Engineer: What is the target?

Analyst: VraR, a response regulator protein from Microbacterium. The site is a largely hydrophobic helix face and the strand beside it.

Engineer: The target sequence is: MVVRVGVIDDHRAMLVGVTAIIQSHPGFQVVAAGRSVAELLAAKVRTDVILLDLTLSDGSTPARNVAALVGAGARVLVHASLEPLAVIRAAARAGAVGMVDKADEVPRLMVALRAAVRGELPRGDWTASIARVPSTPARIALSARESEVFSRYAAGATADNVAQALFITRETVLDHVRRVRSKYAAAGRPAVTKVDLYRRAVEDGYIQPHP

The starting minibinder is: SSDEAILRAFARIASSLDKGQLRRMLEALRPIKNGRVVEILRNIVDKDELDEFIKILEEFIER

Predicted starting complex, target first:
């Protein structure tokens, strides 16, 4: 039995990459791809599961997108990065059957797709398991300057390059980084290394992961 | 340019895959073996962009 997959993502590189990955696995077939729900539904093909990018740039809302796809008879698996938990929960209330993190490895994506079709995903409120991993570090309150320093430094810029870009001293950059680390540690989410800072910045929406 | 950014993003995806995965992706994108998928993607990316993505996959396989 071949699983018929639809893919929705407004980033073309992601559409191509995910489509090729899914199609490369036996037992799966991508039958539709689009940058919006409307584009995918215009293909008028039956799907067993739709992998839906949770945030699209077309003015749509995640909950409306999920509801439209569910109303069209599709099972919806959300494909998310670090959206706030409230957004993920709204998608679940609209009928999404589960979630795959865009940072997850390929095997996890394939397992989730198969489980969604077979009804092997947890019944009930599947968002409960993600509630123990705070997506609400939105309670980490960074000043405007801290945010500017953090986003650049965590993305890989050196302290000197950040200092140059923001017209401040290297020592001031490192002071801001220290304050950011202290705020994360106080929230139970320590960021000891620069790699840790990258992960936190992606998790909290300060930078986009490099696809 | 935006075209370079898209190609760079695809290269990052390819760099995270092993050669077996890369070969399977390449087979999925080639018209002869997966015309249906190629047709779906042509509505999203043009032929030149698809050729560039294929070239990126081939380069990572040869590394």
């Amino acid at each position: 039995m071949v699983v018929r997959v639809g893919v929705i993502d407004d980033h073309r590189a992601m559409l191509v990459g995910v489509t090729a990955i899914i199609q490369s696995h036996p037992g799966f077939q991508v039958v539709a791809a689009g940058r919006s729900v409307a584009e995918l539904l215009a293909a008028k093909v039956r799907t067993d599961v739709i992998l839906l990018d949770l945030t699209l740039s077309d003015g749509s809302t995640p909950a409306r997108n999920v509801a439209a796809l569910v109303g069209a008879g599709a099972r919806v698996l959300v494909h998310a990065s670090l959206e706030p938990l409230a957004v993920i929960r709204a998608a679940a209330r609209a009928g999404a059957v589960g979630m795959v993190d865009k940072a997850d490895e390929v095997p996890r994506l394939m397992v989730a797709l198969r489980a969604a079709v077979r009804g092997e995903l947890p019944r009930g409120d599947w968002t409960a398991s993600i509630a123990r991993v705070p997506s609400t570090p939105a309670r980490i309150a960074l000043s405007a300057r801290e945010s500017e320093v953090f986003s650049r430094y965590a993305a890989g810029a050196t302290a000197d390059n950040v200092a140059q870009a923001l017209f401040i001293t290297r020592e001031t950059v490192l002071d801001h980084v220290r304050r950011v680390r202290s705020k994360y540690a106080a929230a139970g989410r320590p960021a000891v290394t620069k790699v840790d800072l990258y992960r936190r910045a992606v998790e909290d929406g300060y930078i986009q992961p490099h696809p | 340019s935006s075209d370079e950014a898209i190609l760079r993003a695809f290269a990052r995806i390819a760099s995270s895959l092993d050669k077996g995965q890369l070969r399977r992706m390449l087979e999925a994108l080639r018209p002869i073996k997966n015309g249906r998928v190629v047709e779906i993607l042509r509505n999203i990316v043009d032929k030149d962009e698809l050729d560039e993505f294929i070239k990126i996959l081939e380069e990572f396989i040869e590394r």

How are the trials judged?

Analyst: Each applies substitutions to the running best and is compared with it. All structures and outcomes are computed predictions, not measurements.

Engineer: What does I to G at position 40, in the binder's third helix, do?

Analyst: It is predicted to destabilize the complex greatly. I40 lies against the target's strand at V31, A32 and A33, and with glycine no reliable binding arrangement emerges. Removing the side chain probably costs both hydrophobic packing and helix stability.

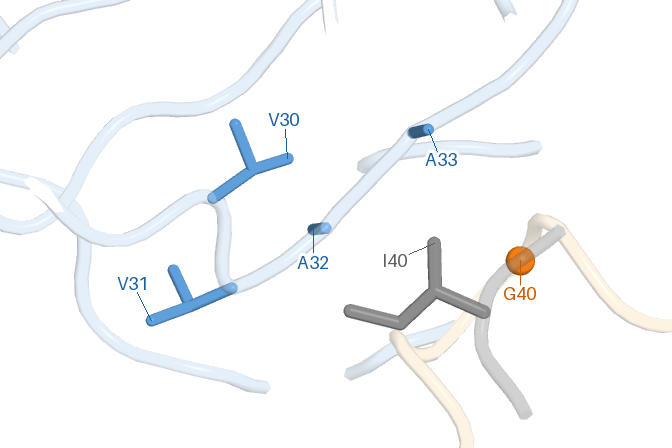
I to G at position 40 beside target V30 to A33, with the old side chain gray, the new residue orange and the target blue. In every panel, a dashed line is a polar contact in that particular model; the text follows the consensus of the predictions, so the two can differ.

Engineer: And A to P at position 28, in the second helix?

Analyst: Predicted affinity is lower. Proline touches target Q23 as alanine does. Binder I6 gains target R12, while binder F10 loses target G17. Proline lacks a backbone hydrogen-bond donor, so it may distort the helix.

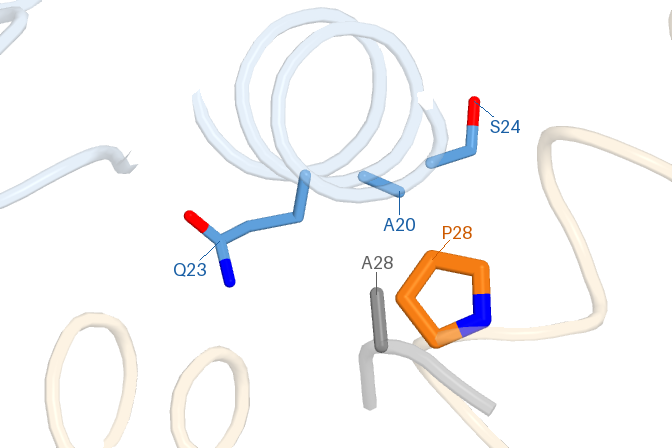
A to P at position 28, near target A20, Q23 and S24.

Engineer: What about I to V at position 13, in the first helix?

Analyst: That variant is predicted to bind more weakly. Isoleucine reaches target M14, whereas valine, one carbon smaller, holds no lasting contact. Reach seems to matter here.

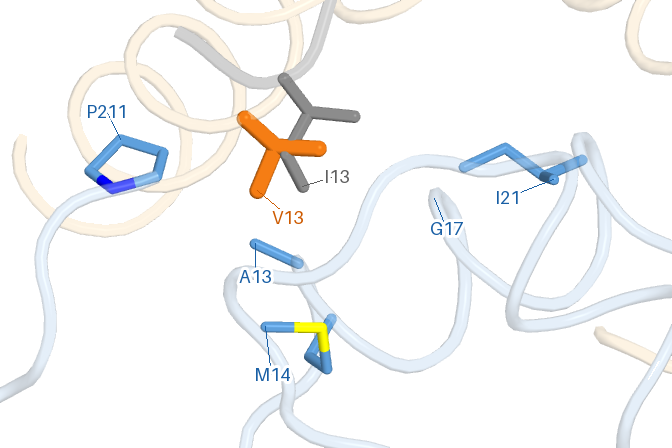
I to V at position 13, near target A13, M14, G17 and I21.

Engineer: How does I to V at position 44, in the third helix, fare?

Analyst: The predicted effect is positive, and it becomes the running best. Isoleucine contacts target R12, L15 and A33; valine keeps L15 and trades the others for G34 and R35. Binder F10 gains target A13, and target S24 now meets binder A28 in place of R24. The smaller hydrophobic group may let the binder settle more comfortably.

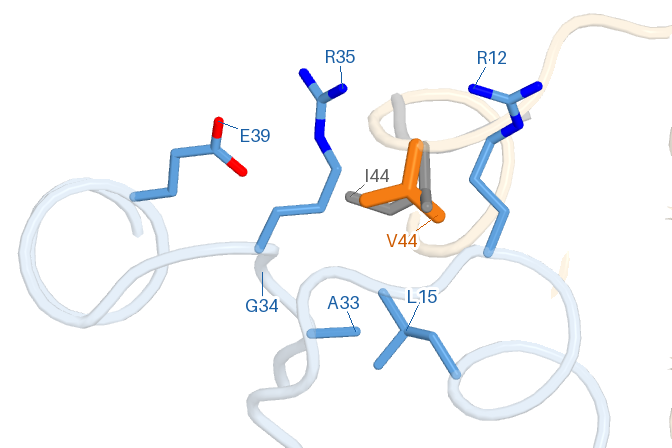
I to V at position 44, among target R12, L15, A33, G34 and R35.

Engineer: What happens with R to K at position 12 plus F to P at position 53?

Analyst: The pair is expected to give a much weaker binder, with no dependable placement. The binder's R12 has no persistent target contact, but its F53 covers target A13 and V16. Replacing that ring with proline in the fourth helix is the likelier cause, though the substitutions aren't separated.

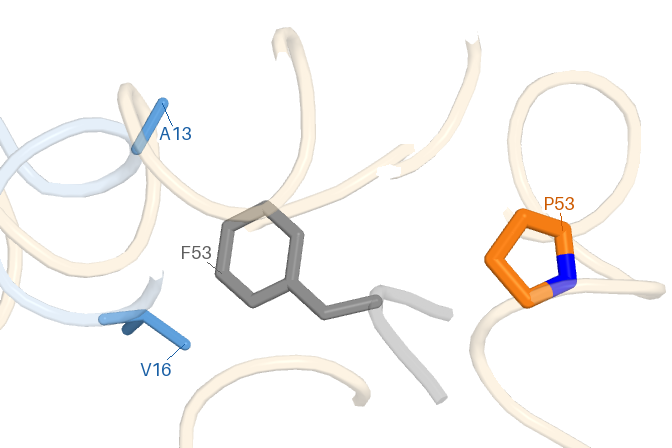
F to P at position 53, overlaid on the earlier pose, near target A13 and V16.

Engineer: And R to N at position 24 with V to H at position 45?

Analyst: Predicted affinity falls sharply, and the binding geometry becomes uncertain. Binder R24 only grazes target S24, while V45, in a loop, rests on target R12 and V16. A larger, polar histidine may fit that spot poorly, but either change could contribute.

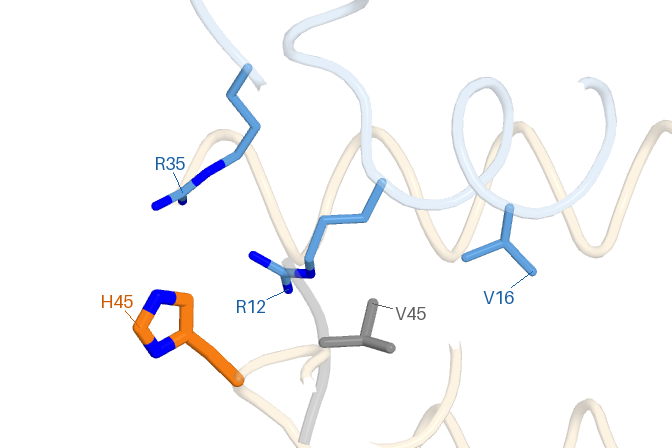
V to H at position 45, overlaid on the earlier pose, near target R12, V16 and R35.

Engineer: What does L to V at position 29, in the second helix, do?

Analyst: It is predicted to destabilize the complex severely. Leucine sits on target A20, and the valine variant finds no convincing fit. Alanine offers only a methyl group, so the binder probably has to supply the reach. Valine is also less suited to helices.

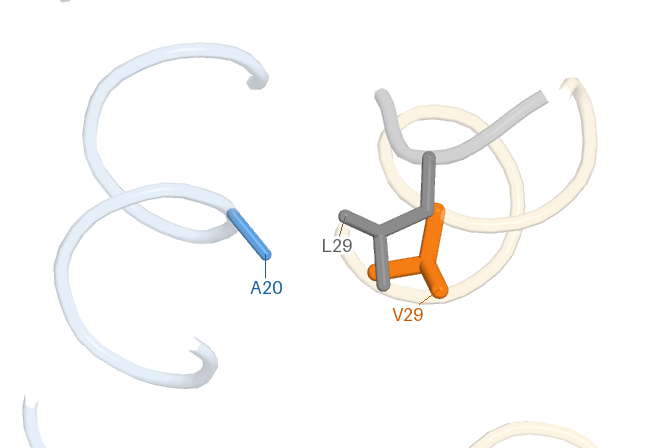
L to V at position 29, beside target A20.

Engineer: What about A to S at position 28?

Analyst: The predicted effect is strongly negative. Alanine touches target Q23 and S24, serine only Q23. Binder N34 also loses its hydrogen bond to target Q23, although binder L29 gains target V16. A hydroxyl may be costly to bury where a nonpolar group fits.

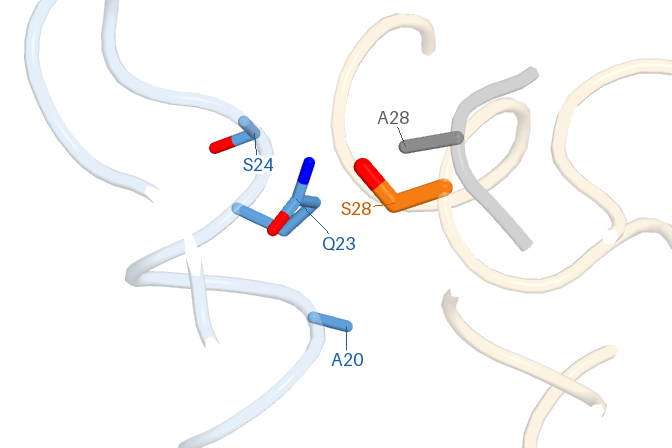
A to S at position 28, with the old binder overlaid on the new pose, near target A20, Q23 and S24.

Engineer: And I to L at position 40?

Analyst: It is predicted to bind far more weakly. Leucine keeps target V31 and A32 but swaps A33 for V30. Binder A28 loses target S24, and binder N34 its hydrogen bond to target Q23; new contacts from binder I6, R24 and L29 don't compensate. These side chains are isomers, so the strand appears to need isoleucine's shape as well as its hydrophobicity.

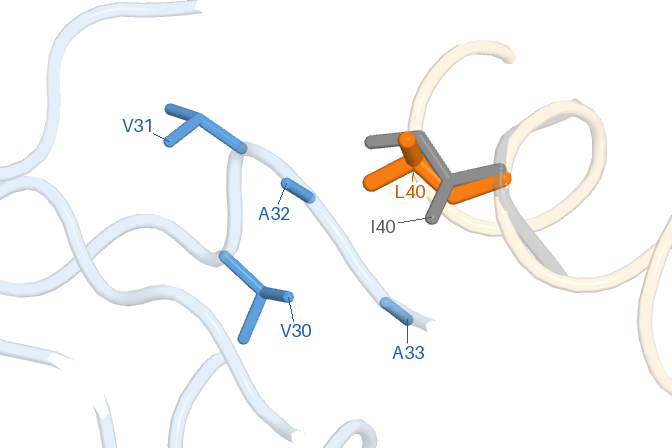
I to L at position 40, against target V30 to A33.

Engineer: How about R to H at position 8 with I to N at position 13?

Analyst: Predicted affinity is much lower, and no trustworthy pose remains. Binder R8 has no regular target contact, whereas I13 leans on target M14. Polar asparagine is a poor partner for methionine, which fits the earlier loss with valine, though the histidine's share is unknown.

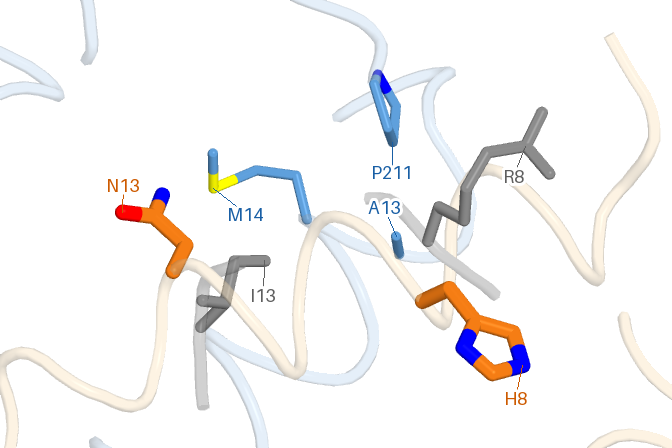
I to N at position 13 and R to H at position 8, overlaid on the earlier pose, with target A13, M14 and P211.

Engineer: What does Q to T at position 21, in the second helix, do?

Analyst: It is predicted to stabilize the complex and is carried forward with V44. Glutamine just brushes target V106, and threonine makes no sustained contact, so the contacts don't explain the gain.

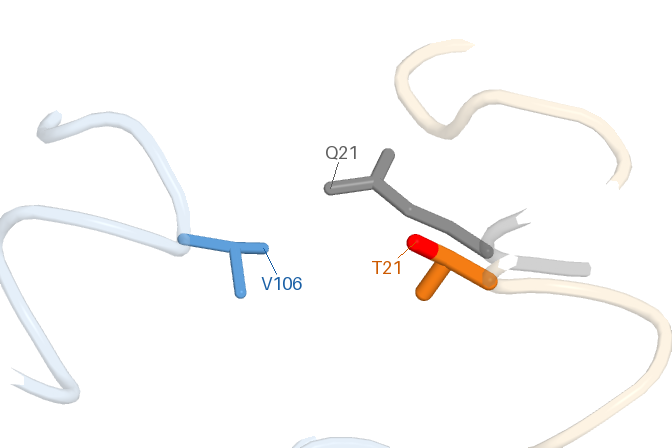
Q to T at position 21, near target V106.

Engineer: And I to F at position 6 with M to R at position 25?

Analyst: The predicted effect is very negative, with no well-defined docking. Binder I6 only skims target R12 and A13, but M25 covers target A20 and I21. A charge on that hydrophobic patch is a plausible cause, although the bulkier phenylalanine could also interfere.

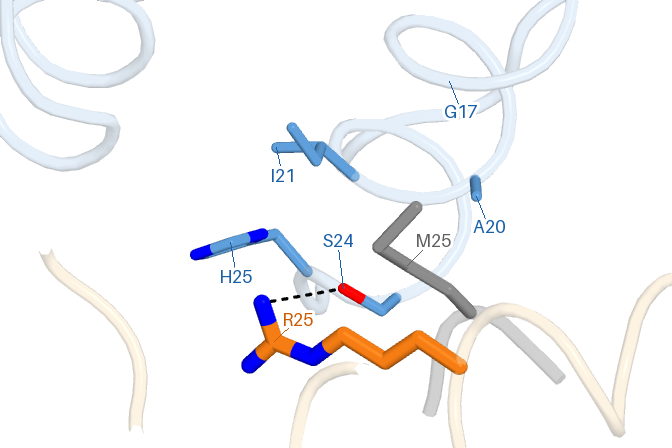
M to R at position 25, near target G17, A20, I21, S24 and H25.

Engineer: What about I to L at position 6 with V to P at position 37?

Analyst: This is expected to be a weaker binder. Leucine meets target R12 and A13 more fully, but proline drops valine's contact with target Q23. Binder V44 moves from target G34 and R35 to R12, forming a backbone hydrogen bond, while binder V45 loses target R12 and I40 gains target V30. Proline may be disturbing the third helix, though its effect isn't isolated.

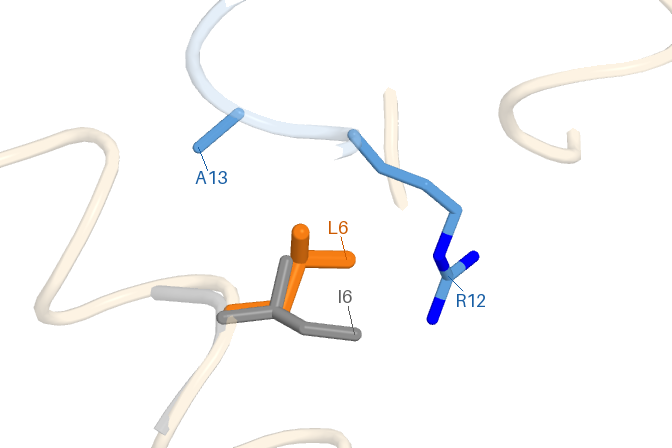
I to L at position 6, with the old binder overlaid on the new pose, beside target R12 and A13.

Engineer: How does A to V at position 28 with E to R at position 39 fare?

Analyst: It is predicted to bind more tightly, and both substitutions join the running best. Alanine here touches target Q23, while valine spans A20, Q23 and S24. Position 39 stays off the target with either residue. Binder R36 gains packing with target Q29 and a hydrogen bond to target V30's backbone, though binder V44 loses target G34. Valine plausibly adds nonpolar coverage without serine's hydroxyl or proline's backbone constraint, but the charge reversal may matter too.

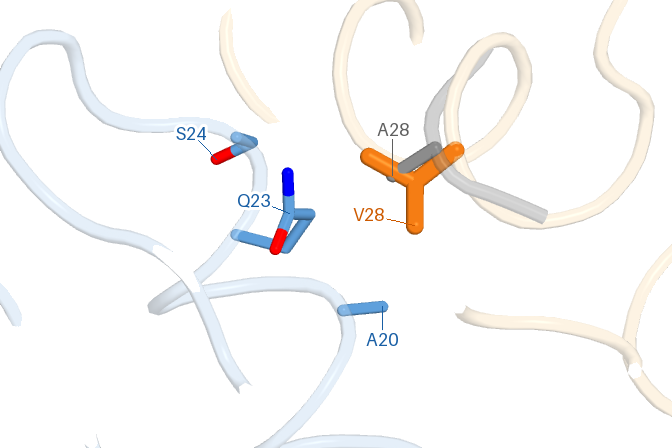
A to V at position 28, against target A20, Q23 and S24.

Engineer: And P to D at position 31, in a loop?

Analyst: Predicted affinity drops steeply. Neither residue keeps in touch with the target, yet binder R36 loses its contact with target Q29 and its hydrogen bond to target V30. Proline's rigidity may shape the loop that positions the third helix.

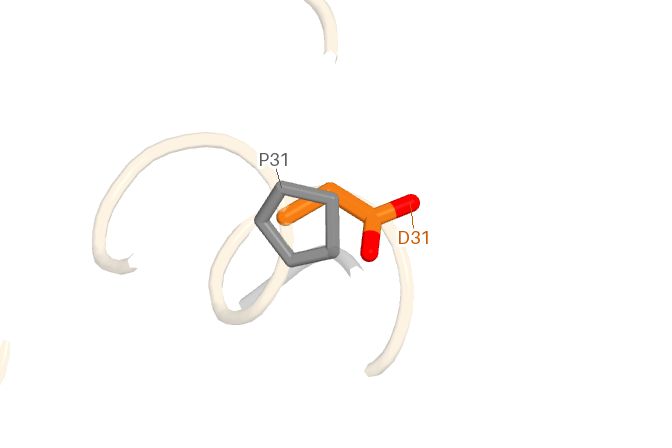
P to D at position 31, with no target residue close enough to draw.

Engineer: What does S to A at position 15, in the first helix, do?

Analyst: Predicted affinity is essentially unchanged, so the running best stands. Neither side chain engages the target, which fits the neutral result.

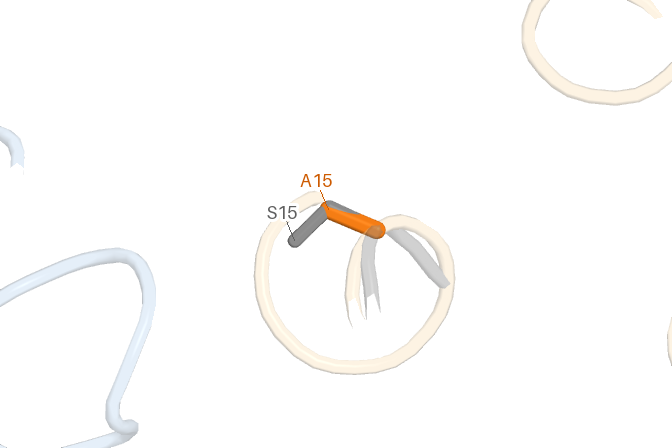
S to A at position 15, with the old binder overlaid on the new pose and no target residue nearby.

Engineer: And I to F at position 13 with A to V at position 14?

Analyst: The predicted effect is about neutral, and neither is kept. Phenylalanine retains target M14 and adds G17, V18 and I21. Binder position 14 stays clear of the target, and binder V44 regains target G34. Broader contact brings no evident gain, unless the two substitutions offset each other.

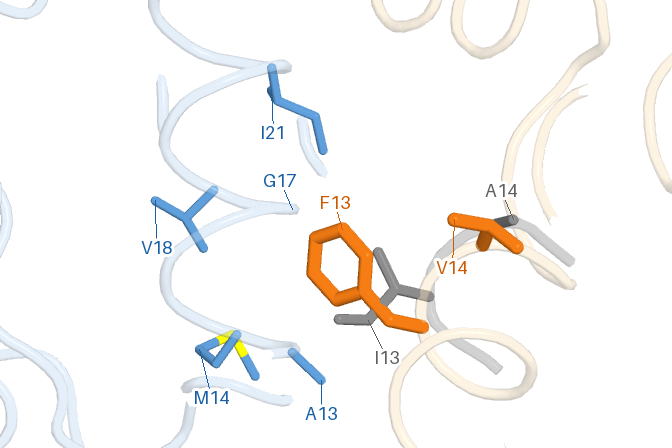
I to F at position 13 and A to V at position 14, near target A13, M14, G17, V18 and I21.

Engineer: Which design is best overall?

Analyst: The one with Q to T at position 21, A to V at position 28, E to R at position 39 and I to V at position 44. It is expected to be a much stronger binder than the start, with a confidently modelled interface.

Its sequence is: SSDEAILRAFARIASSLDKGTLRRMLEVLRPIKNGRVVRILRNVVDKDELDEFIKILEEFIER

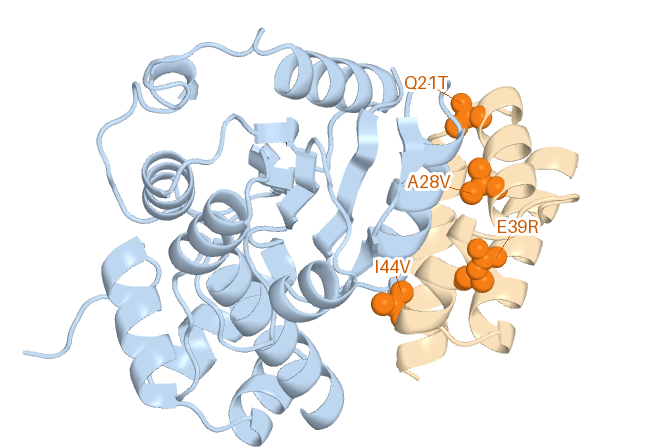
The final complex, with the target pale blue, the binder pale orange and the side chains that differ from the start as orange spheres.

Engineer: So what does this target want from a binder?

Analyst: The predictions favor well-fitted hydrophobic side chains. On the target's helix, binder F10, L41, V45 and F53 surround V16, while binder M25, V28 and L29 cover A20. Position 13 needs enough nonpolar reach for target M14. Against the target's strand, binder position 40 prefers isoleucine, and nearby position 44 does better with the smaller valine.

Polar contacts border that patch in the final model: binder E49 forms a salt bridge with target R12, and binder R36 hydrogen-bonds to target Q23 and the V30 backbone. Neither binder residue is varied here.

The predictions favor keeping the loop proline at binder position 31, and they disfavor prolines in the helices, polar or charged groups on the hydrophobic face, and shortening the side chains at 13, 29 or 40. Some of that evidence comes from paired substitutions, but the single ones show that even a conservative swap can carry a large predicted cost.